# Minibinder substitutions against Sigma-70 region 4

The target was region 4 of Sigma-70 from Erysipelotrichales.

Target sequence: MRYGYLYTRKHMTMRFILESYQSDSELKECYLRLMEIQDSEINTSFLKRDLIRINDNLEFVENRIEKLPDRERELLYDVYMKKECATIEDLRNKYKSTQQDCYKKIRKAIIKFSELDELMYE

Starting minibinder: GEAREMNRMTTQWFLIALRETRKKEAALAEVGDPGSPEAARLRDELAFLADLADLLKAKLRFLAPHAGELSPEERAAFERVARRYL

Computed backbone of the complex, before any changes:
């Protein structure tokens, strides 16, 4: 791994989208509640535009993760998509692995997640 | 790309949340009866806006390493928010 594959720009973008999933999910809930606030001067066109962006990103992650093998899907769900995301200690206990092995598993899962596009065109 | 757009939108929403908070605080100060349903609604809305502002702050802190992807104008707006509120 230390002499092996480094993250490309695509892999870093996909990791960023995964890392944003939970906060975007929480933010979507807040935006829906914002539309219920009385006497608000919030621009609804702006709010709806950001909701579209958020929904597209959430949907992208949700649809893509379902195409992964079970192990990678479960791992990325635990780390990025669960309401209370797994800590490294949680992962060590669940997978009976060292911290370094857990990070290697996450890295490999992100790479598979990122490379699904190449498989989809075949 | 996504980091730039997310930073821009999060910065704008944070400022909106602060503005709405100030409006609701002013409205609450004008309510004569603190036990009224109107005062209770305003306090509930203020509590929600405070939670939203905290979420947006956390998201801005997550986005800060990506601020180099912003235009000069976008970065200046982000940096003003970060300097004052983060």
């Amino acid at each position: 791994m230390r002499y092996g594959y480094l993250y490309t720009r695509k892999h870093m973008t996909m990791r960023f989208i995964l890392e944003s999933y939970q906060s975007d999910s929480e933010l979507k809930e807040c935006y829906l509640r914002l539309m219920e606030i009385q006497d608000s001067e919030i621009n609804t066109s702006f709010l709806k535009r950001d909701l579209i962006r958020i929904n597209d990103n959430l949907e992208f992650v949700e649809n893509r993760i379902e195409k992964l093998p079970d192990r990678e899907r479960e791992l990325l769900y635990d780390v990025y998509m669960k309401k209370e995301c797994a800590t490294i200690e949680d992962l060590r206990n669940k997978y009976k692995s060292t911290q370094q092995d857990c990070y290697k598993k996450i890295r490999k899962a992100i790479i598979k997640f990122s490379e699904l596009d190449e498989l989809m065109y075949e | 790309g996504e980091a730039r757009e997310m930073n821009r939108m999060t910065t704008q929403w944070f400022l909106i949340a602060l503005r709405e908070t100030r409006k609701k605080e002013a409205a609450l100060a004008e309510v004569g009866d603190p036990g009224s349903p109107e005062a209770a609604r305003l306090r509930d809305e203020l509590a929600f806006l405070a939670d939203l502002a905290d979420l947006l702050k956390a998201k801005l802190r997550f986005l800060a390493p990506h601020a180099g992807e912003l235009s000069p104008e976008e970065r200046a707006a982000f940096e003003r928010v970060a300097r004052r509120y983060l």

All structures and binding outcomes below were predicted by computer, and none was measured.

## 1. K24E

In the starting design, binder Lys24 on helix 1 hydrogen-bonded to the backbone of target Gln38. With K24E, predicted affinity decreased sharply, and no reliable binding mode emerged. Glutamate cannot donate that bond, and its charge may also have repelled nearby acidic target residues.

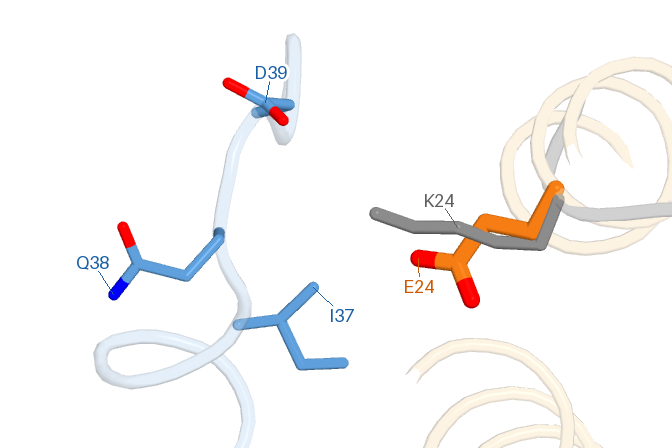
K24E overlaid on the earlier pose, with the old side chain gray, the new one orange, and target Ile37, Gln38 and Asp39 blue. Throughout, dashed lines are the polar contacts of just the one model drawn; the discussion ignores those that don't recur across predictions.

## 2. F48V

Binder Phe48 on helix 2 lay across target Cys30, Arg33, Leu34 and Ile37. The F48V mutant was predicted to bind more weakly. Valine reached only Arg33 and Leu34, and was probably too small to cover this largely nonpolar stretch of target helix.

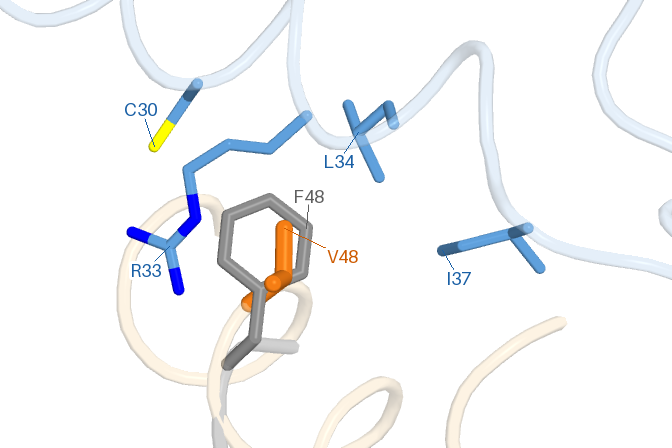
F48V beside target Cys30, Arg33, Leu34 and Ile37.

## 3. L55M

Binder Leu55 on helix 2 rested against target Glu26 and Leu27. The calculation strongly disfavored L55M and could not place the binder with confidence. Branched leucine may have fitted better than flexible methionine, although the contacts did not explain so large an effect.

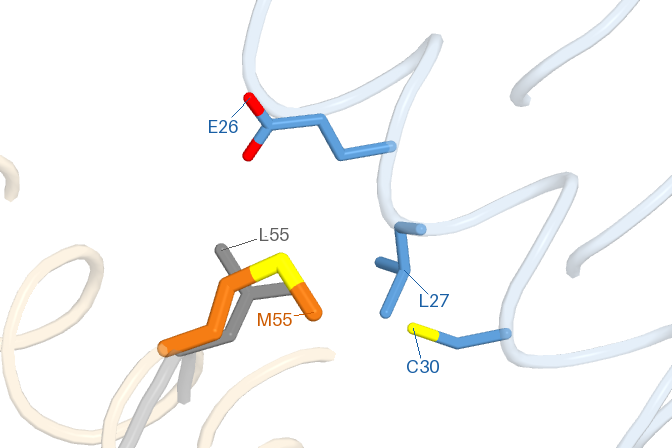
L55M near target Glu26, Leu27 and Cys30.

## 4. K59Q

Binder Lys59 on helix 2 formed a salt bridge with target Asp24, hydrogen-bonded to Ser23 and touched Leu27. K59Q was predicted to destabilize the complex severely, leaving its geometry uncertain. Shorter, neutral glutamine cannot form the salt bridge, which was the likely cost.

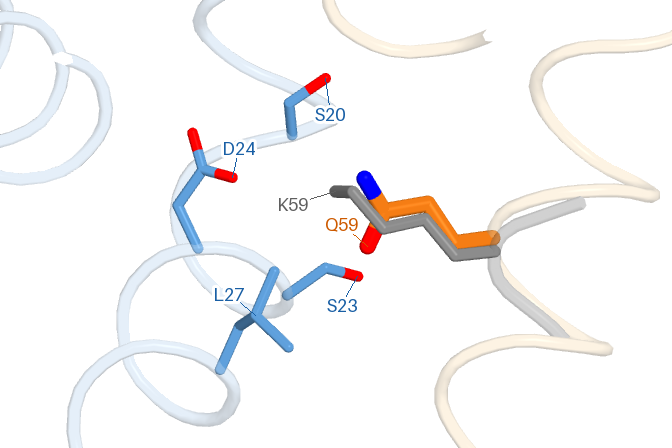
K59Q with target Ser20, Ser23, Asp24 and Leu27.

## 5. F48W

F48W enlarged the binder ring that covered target Cys30, Arg33, Leu34 and Ile37. The modelled interface deteriorated greatly, and no dependable arrangement was found. Together with the valine result, this suggested a site matched to phenylalanine in size and shape.

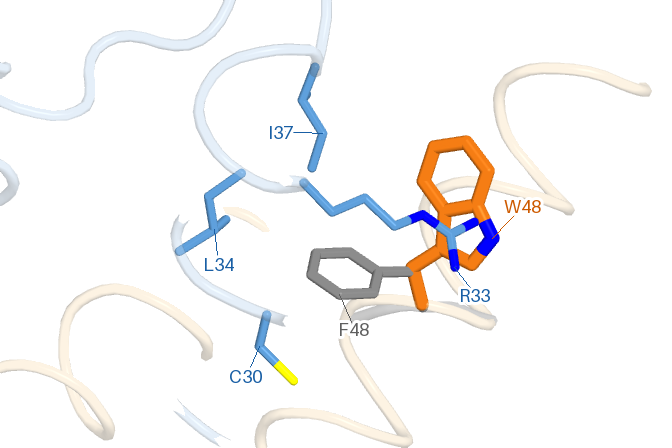
F48W overlaid on the earlier pose, beside target Cys30, Arg33, Leu34 and Ile37.

## 6. F62W

Binder Phe62, near the end of helix 2, contacted target Phe16 and Glu19. The F62W mutant was predicted to bind more tightly and replaced the starting design as the running best. Tryptophan kept both contacts and added target Ser20, so its broader ring probably buried more surface.

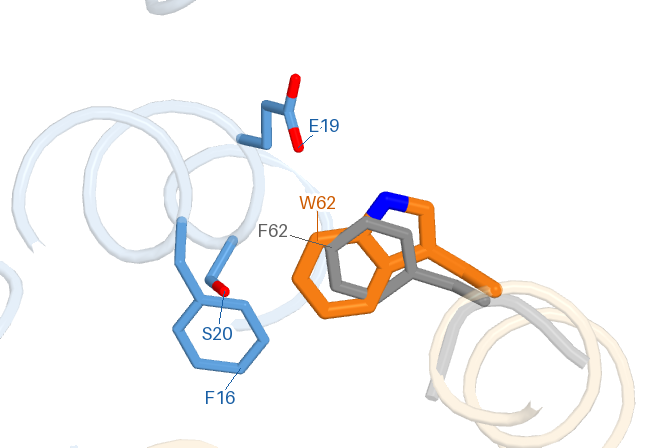
F62W against target Phe16, Glu19 and Ser20.

## 7. F48L+H66N

This mutant changed binder Phe48, over target Cys30, Arg33, Leu34 and Ile37, and binder His66, a loop residue against target Phe16. Predicted affinity decreased steeply. Leucine lost target Cys30, as valine had, and asparagine only grazed Phe16. Removing either ring could have been responsible.

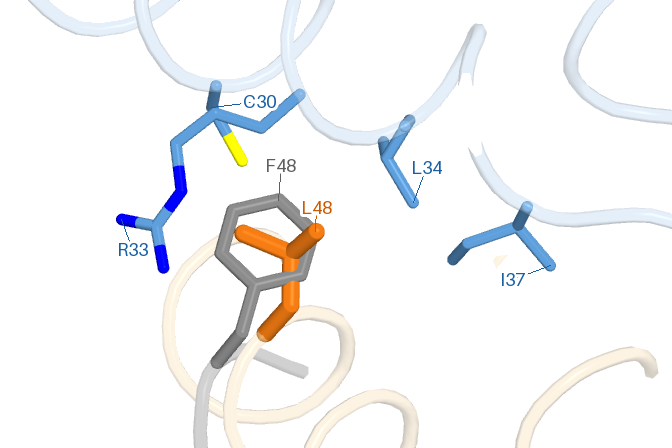
F48L with target Cys30, Arg33, Leu34 and Ile37.

## 8. M9N

Binder Met9 on helix 1 lay against target Phe46 and Asp50. M9N was strongly favored by the calculation and joined F62W in the running best. Asparagine retained both contacts and hydrogen-bonded to Asp50, probably giving that carboxylate a better partner than nonpolar methionine. Nearby, binder Trp13 gained contact with target Leu51 but lost its hydrogen bond to Tyr31.

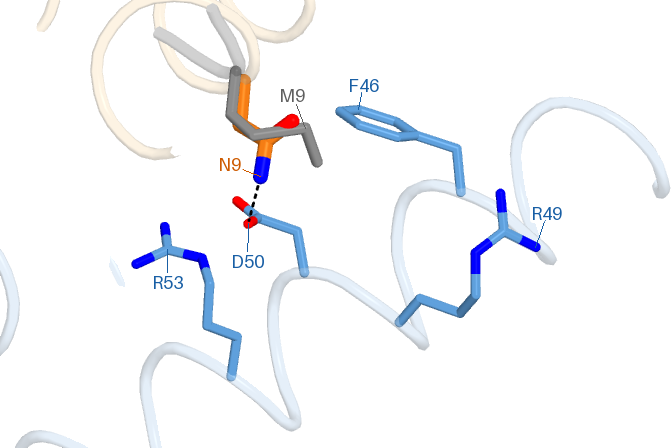
M9N among target Phe46, Arg49, Asp50 and Arg53.

## 9. E20Y

Binder Glu20 on helix 1 touched target Leu34 and Gln38. E20Y left predicted affinity about the same and was not kept. Tyrosine reached target Leu34, Ile37, Asp39 and Ile42 while losing Gln38, so wider contact brought no evident benefit here.

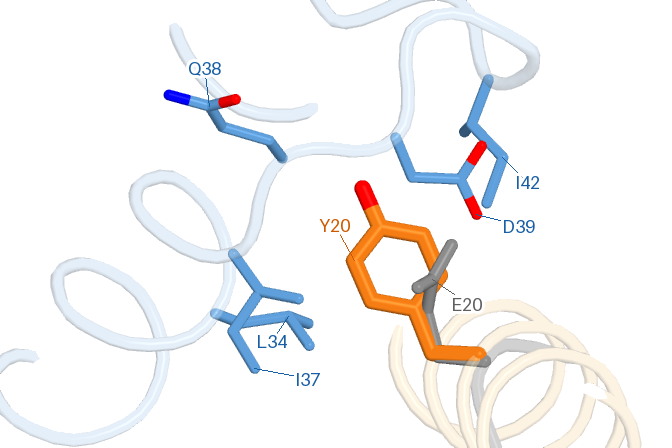
E20Y near target Leu34, Ile37, Gln38, Asp39 and Ile42.

## 10. E2L+W13I

On helix 1, binder Glu2 touched target Phe16, formed a salt bridge with Arg53 and hydrogen-bonded to Asn57. Binder Trp13 sat among target Tyr31, Leu34, Phe46, Leu47, Asp50 and Leu51, with a hydrogen bond to Asp50. The modelled interface improved with E2L+W13I, and both substitutions entered the running best.

Leucine met target Phe16, Ile17 and Arg53, while isoleucine kept target Tyr31, Phe46, Leu47 and Asp50. Better nonpolar packing may have outweighed the lost polar bonds, but neither substitution was tested alone.

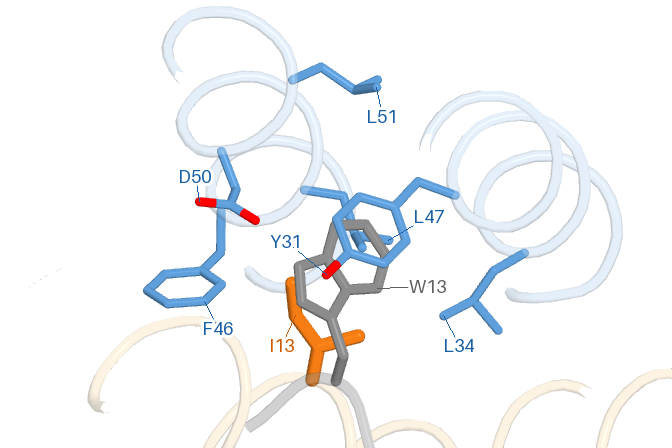
W13I among target Tyr31, Leu34, Phe46, Leu47, Asp50 and Leu51.

## 11. L49E

Binder Leu49 on helix 2 leaned on target Ile37. The L49E mutant was predicted to bind far more weakly and had no well-defined bound position. Burying a carboxylate against isoleucine would probably cost hydration without offering a polar partner.

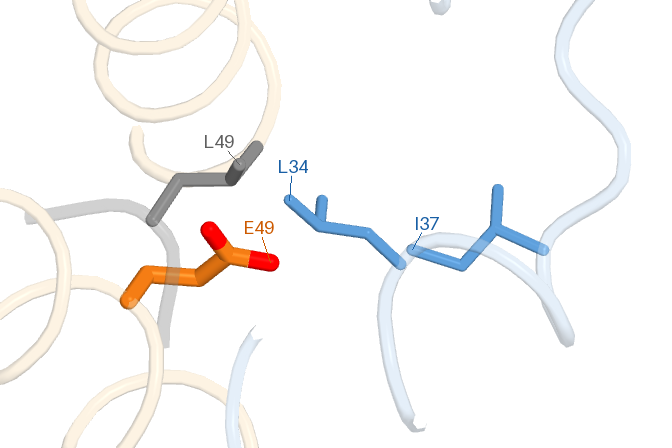
L49E beside target Leu34 and Ile37.

## 12. E45L+L63F

On helix 2, binder Glu45 touched target Ile37, and binder Leu63 touched target Phe16. The calculation disfavored E45L+L63F. Both new residues kept those partners, but binder Lys23 lost a salt bridge to target Asp39. That loss or crowding by the new ring may have mattered, and the two substitutions could not be separated.

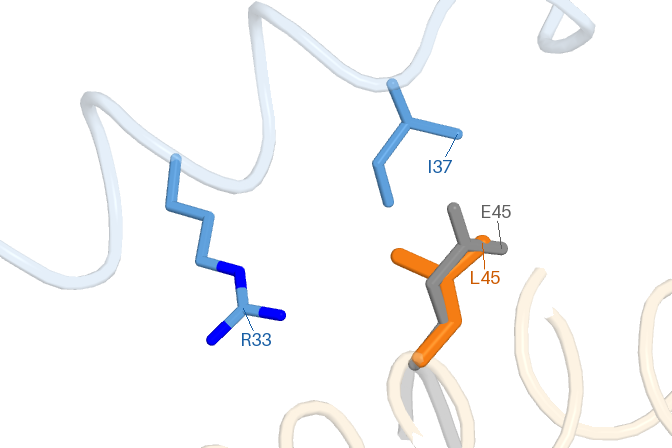
E45L near target Arg33 and Ile37.

## 13. M6Y

Binder Met6 on helix 1 contacted target Phe16 and Arg53. With M6Y, predicted affinity decreased. Tyrosine kept both, reached target Ser20 and hydrogen-bonded to Asp24 and Asn57, while binder Leu2 lost target Arg53. The added contacts did not explain the result, though burying polar groups may have cost more than the bonds returned.

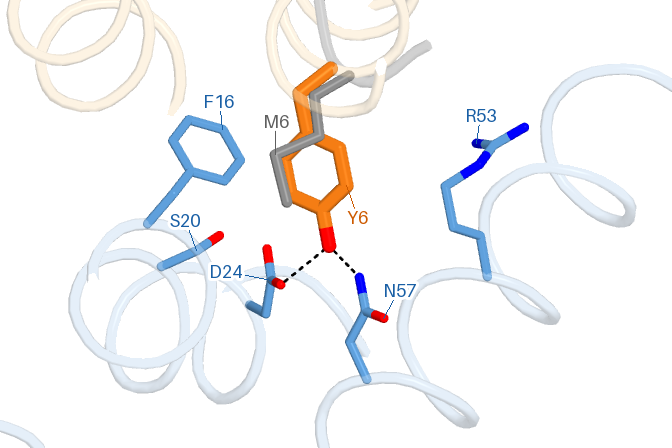
M6Y with target Phe16, Ser20, Asp24, Arg53 and Asn57.

## 14. L49I

L49I moved the branch point of the binder side chain facing target Ile37. Predicted binding was essentially unchanged, and the running best kept leucine. Isoleucine preserved the contact. Set beside L49E, this suggested that nonpolar character mattered more here than exact shape.

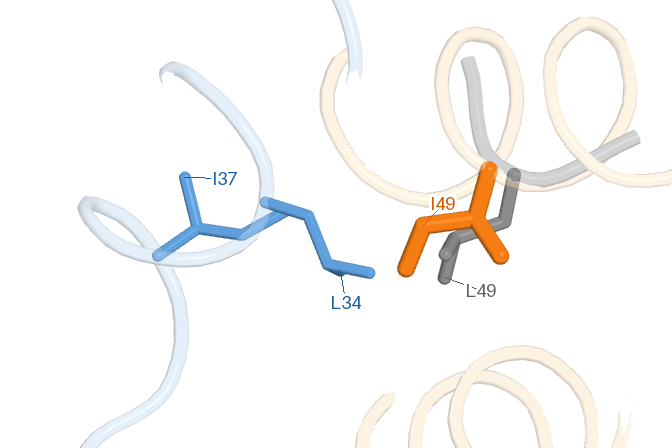
L49I beside target Leu34 and Ile37.

## 15. I13F+K59Y

Binder Ile13 nestled against target Tyr31, Phe46, Leu47 and Asp50, while binder Lys59 engaged target Ser23, Asp24 and Leu27. I13F+K59Y was predicted to destabilize the complex greatly, and no trustworthy structure resulted. Losing the Asp24 salt bridge was a plausible cause, as with K59Q, though phenylalanine may also have contributed.

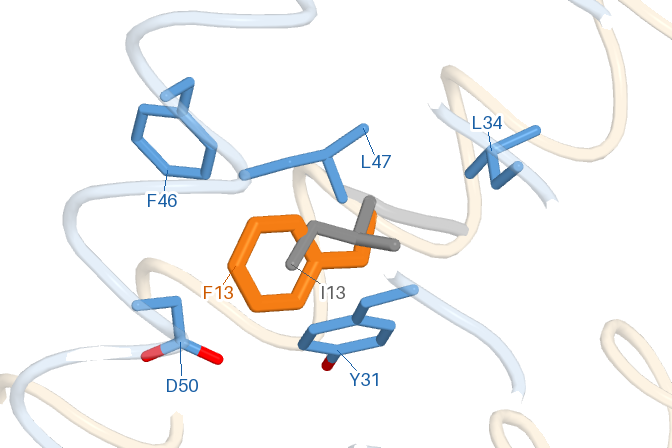
I13F overlaid on the earlier pose, among target Tyr31, Leu34, Phe46, Leu47 and Asp50.

## 16. E20L+E45Q

Binder Glu20 touched target Gln38, and binder Glu45 touched target Ile37. The calculation showed no clear preference for E20L+E45Q, so the running best stood. Leucine contacted target Asp39 and Ile42 instead, glutamine stayed on Ile37, and binder Arg19 gained a salt bridge with target Glu41. Neither of the removed charges appeared essential.

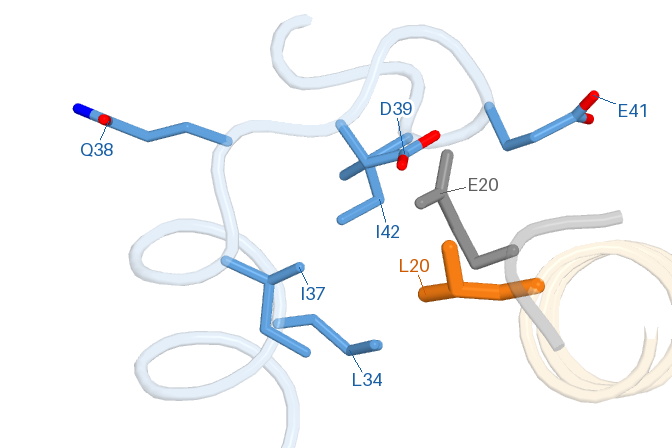
E20L near target Gln38, Asp39, Glu41 and Ile42.

## 17. N9I+L56W

Binder Asn9 touched target Phe46 and hydrogen-bonded to Asp50, while binder Leu56 on helix 2 lay against target Leu27 and Tyr31. The N9I+L56W mutant was predicted to bind much more weakly and could not be positioned reliably. Isoleucine cannot make that hydrogen bond, and tryptophan may have overfilled its site. Either might have sufficed.

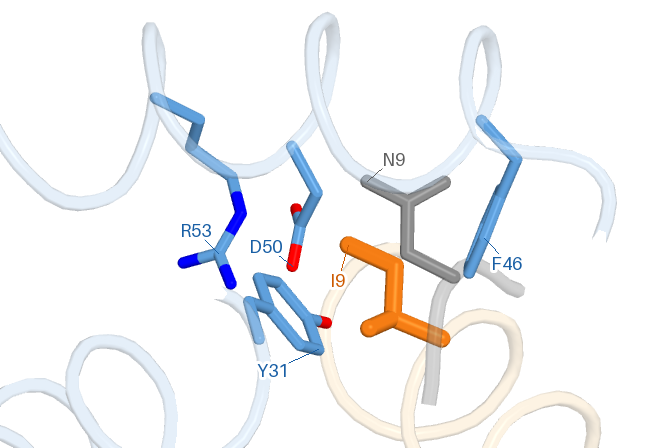
N9I with target Tyr31, Phe46, Asp50 and Arg53.

## 18. L56M

L56M changed only the binder leucine against target Leu27 and Tyr31. The modelled interface deteriorated sharply. Methionine kept Leu27 but lost Tyr31, and binder Ile13 and Lys24 lost packing against target Asp50 and Ile37, respectively. Leucine's compact, branched shape may have helped seat both helices.

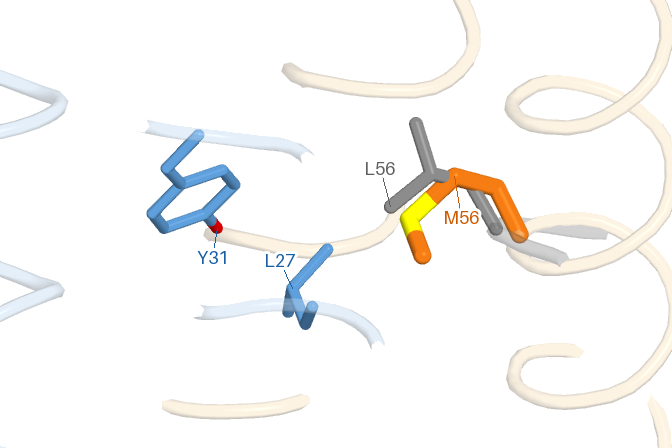
L56M beside target Leu27 and Tyr31.

## The best design and what the target wants

The overall best carried E2L+M9N+W13I+F62W and was predicted to bind far more tightly than the starting design, with a confidently modelled interface.

Final sequence: GLAREMNRNTTQIFLIALRETRKKEAALAEVGDPGSPEAARLRDELAFLADLADLLKAKLRWLAPHAGELSPEERAAFERVARRYL

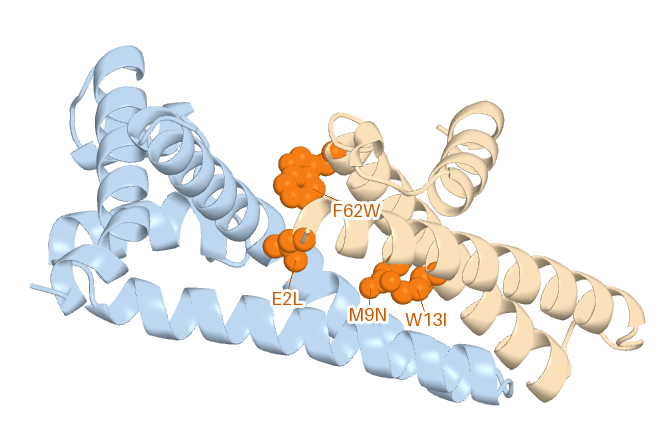
The final complex, with the target pale blue, the binder pale orange and side chains that differ from the start as orange spheres.

The predictions favored two binder helices with closely fitted nonpolar side chains and a few well-placed polar groups. Along the target helix from Glu26 to Ile37, they preferred phenylalanine at binder position 48, leucine at 55 and 56, and either leucine or isoleucine at 49. Around target Phe16, they favored tryptophan at binder position 62 and methionine over tyrosine at 6. Binder Leu2 and Ile13 were supported only as a pair.

The favored polar pairings were binder Asn9 with target Asp50, binder Lys59 with target Asp24 and Ser23, and binder Lys24 with the target backbone near Ile37 and Gln38. Binder position 20 was tolerant. The calculations argued against glutamate at binder positions 24 or 49, removing the charge at 59, resizing the side chain at 48, and even the seemingly mild exchange of leucine for methionine at 55 or 56.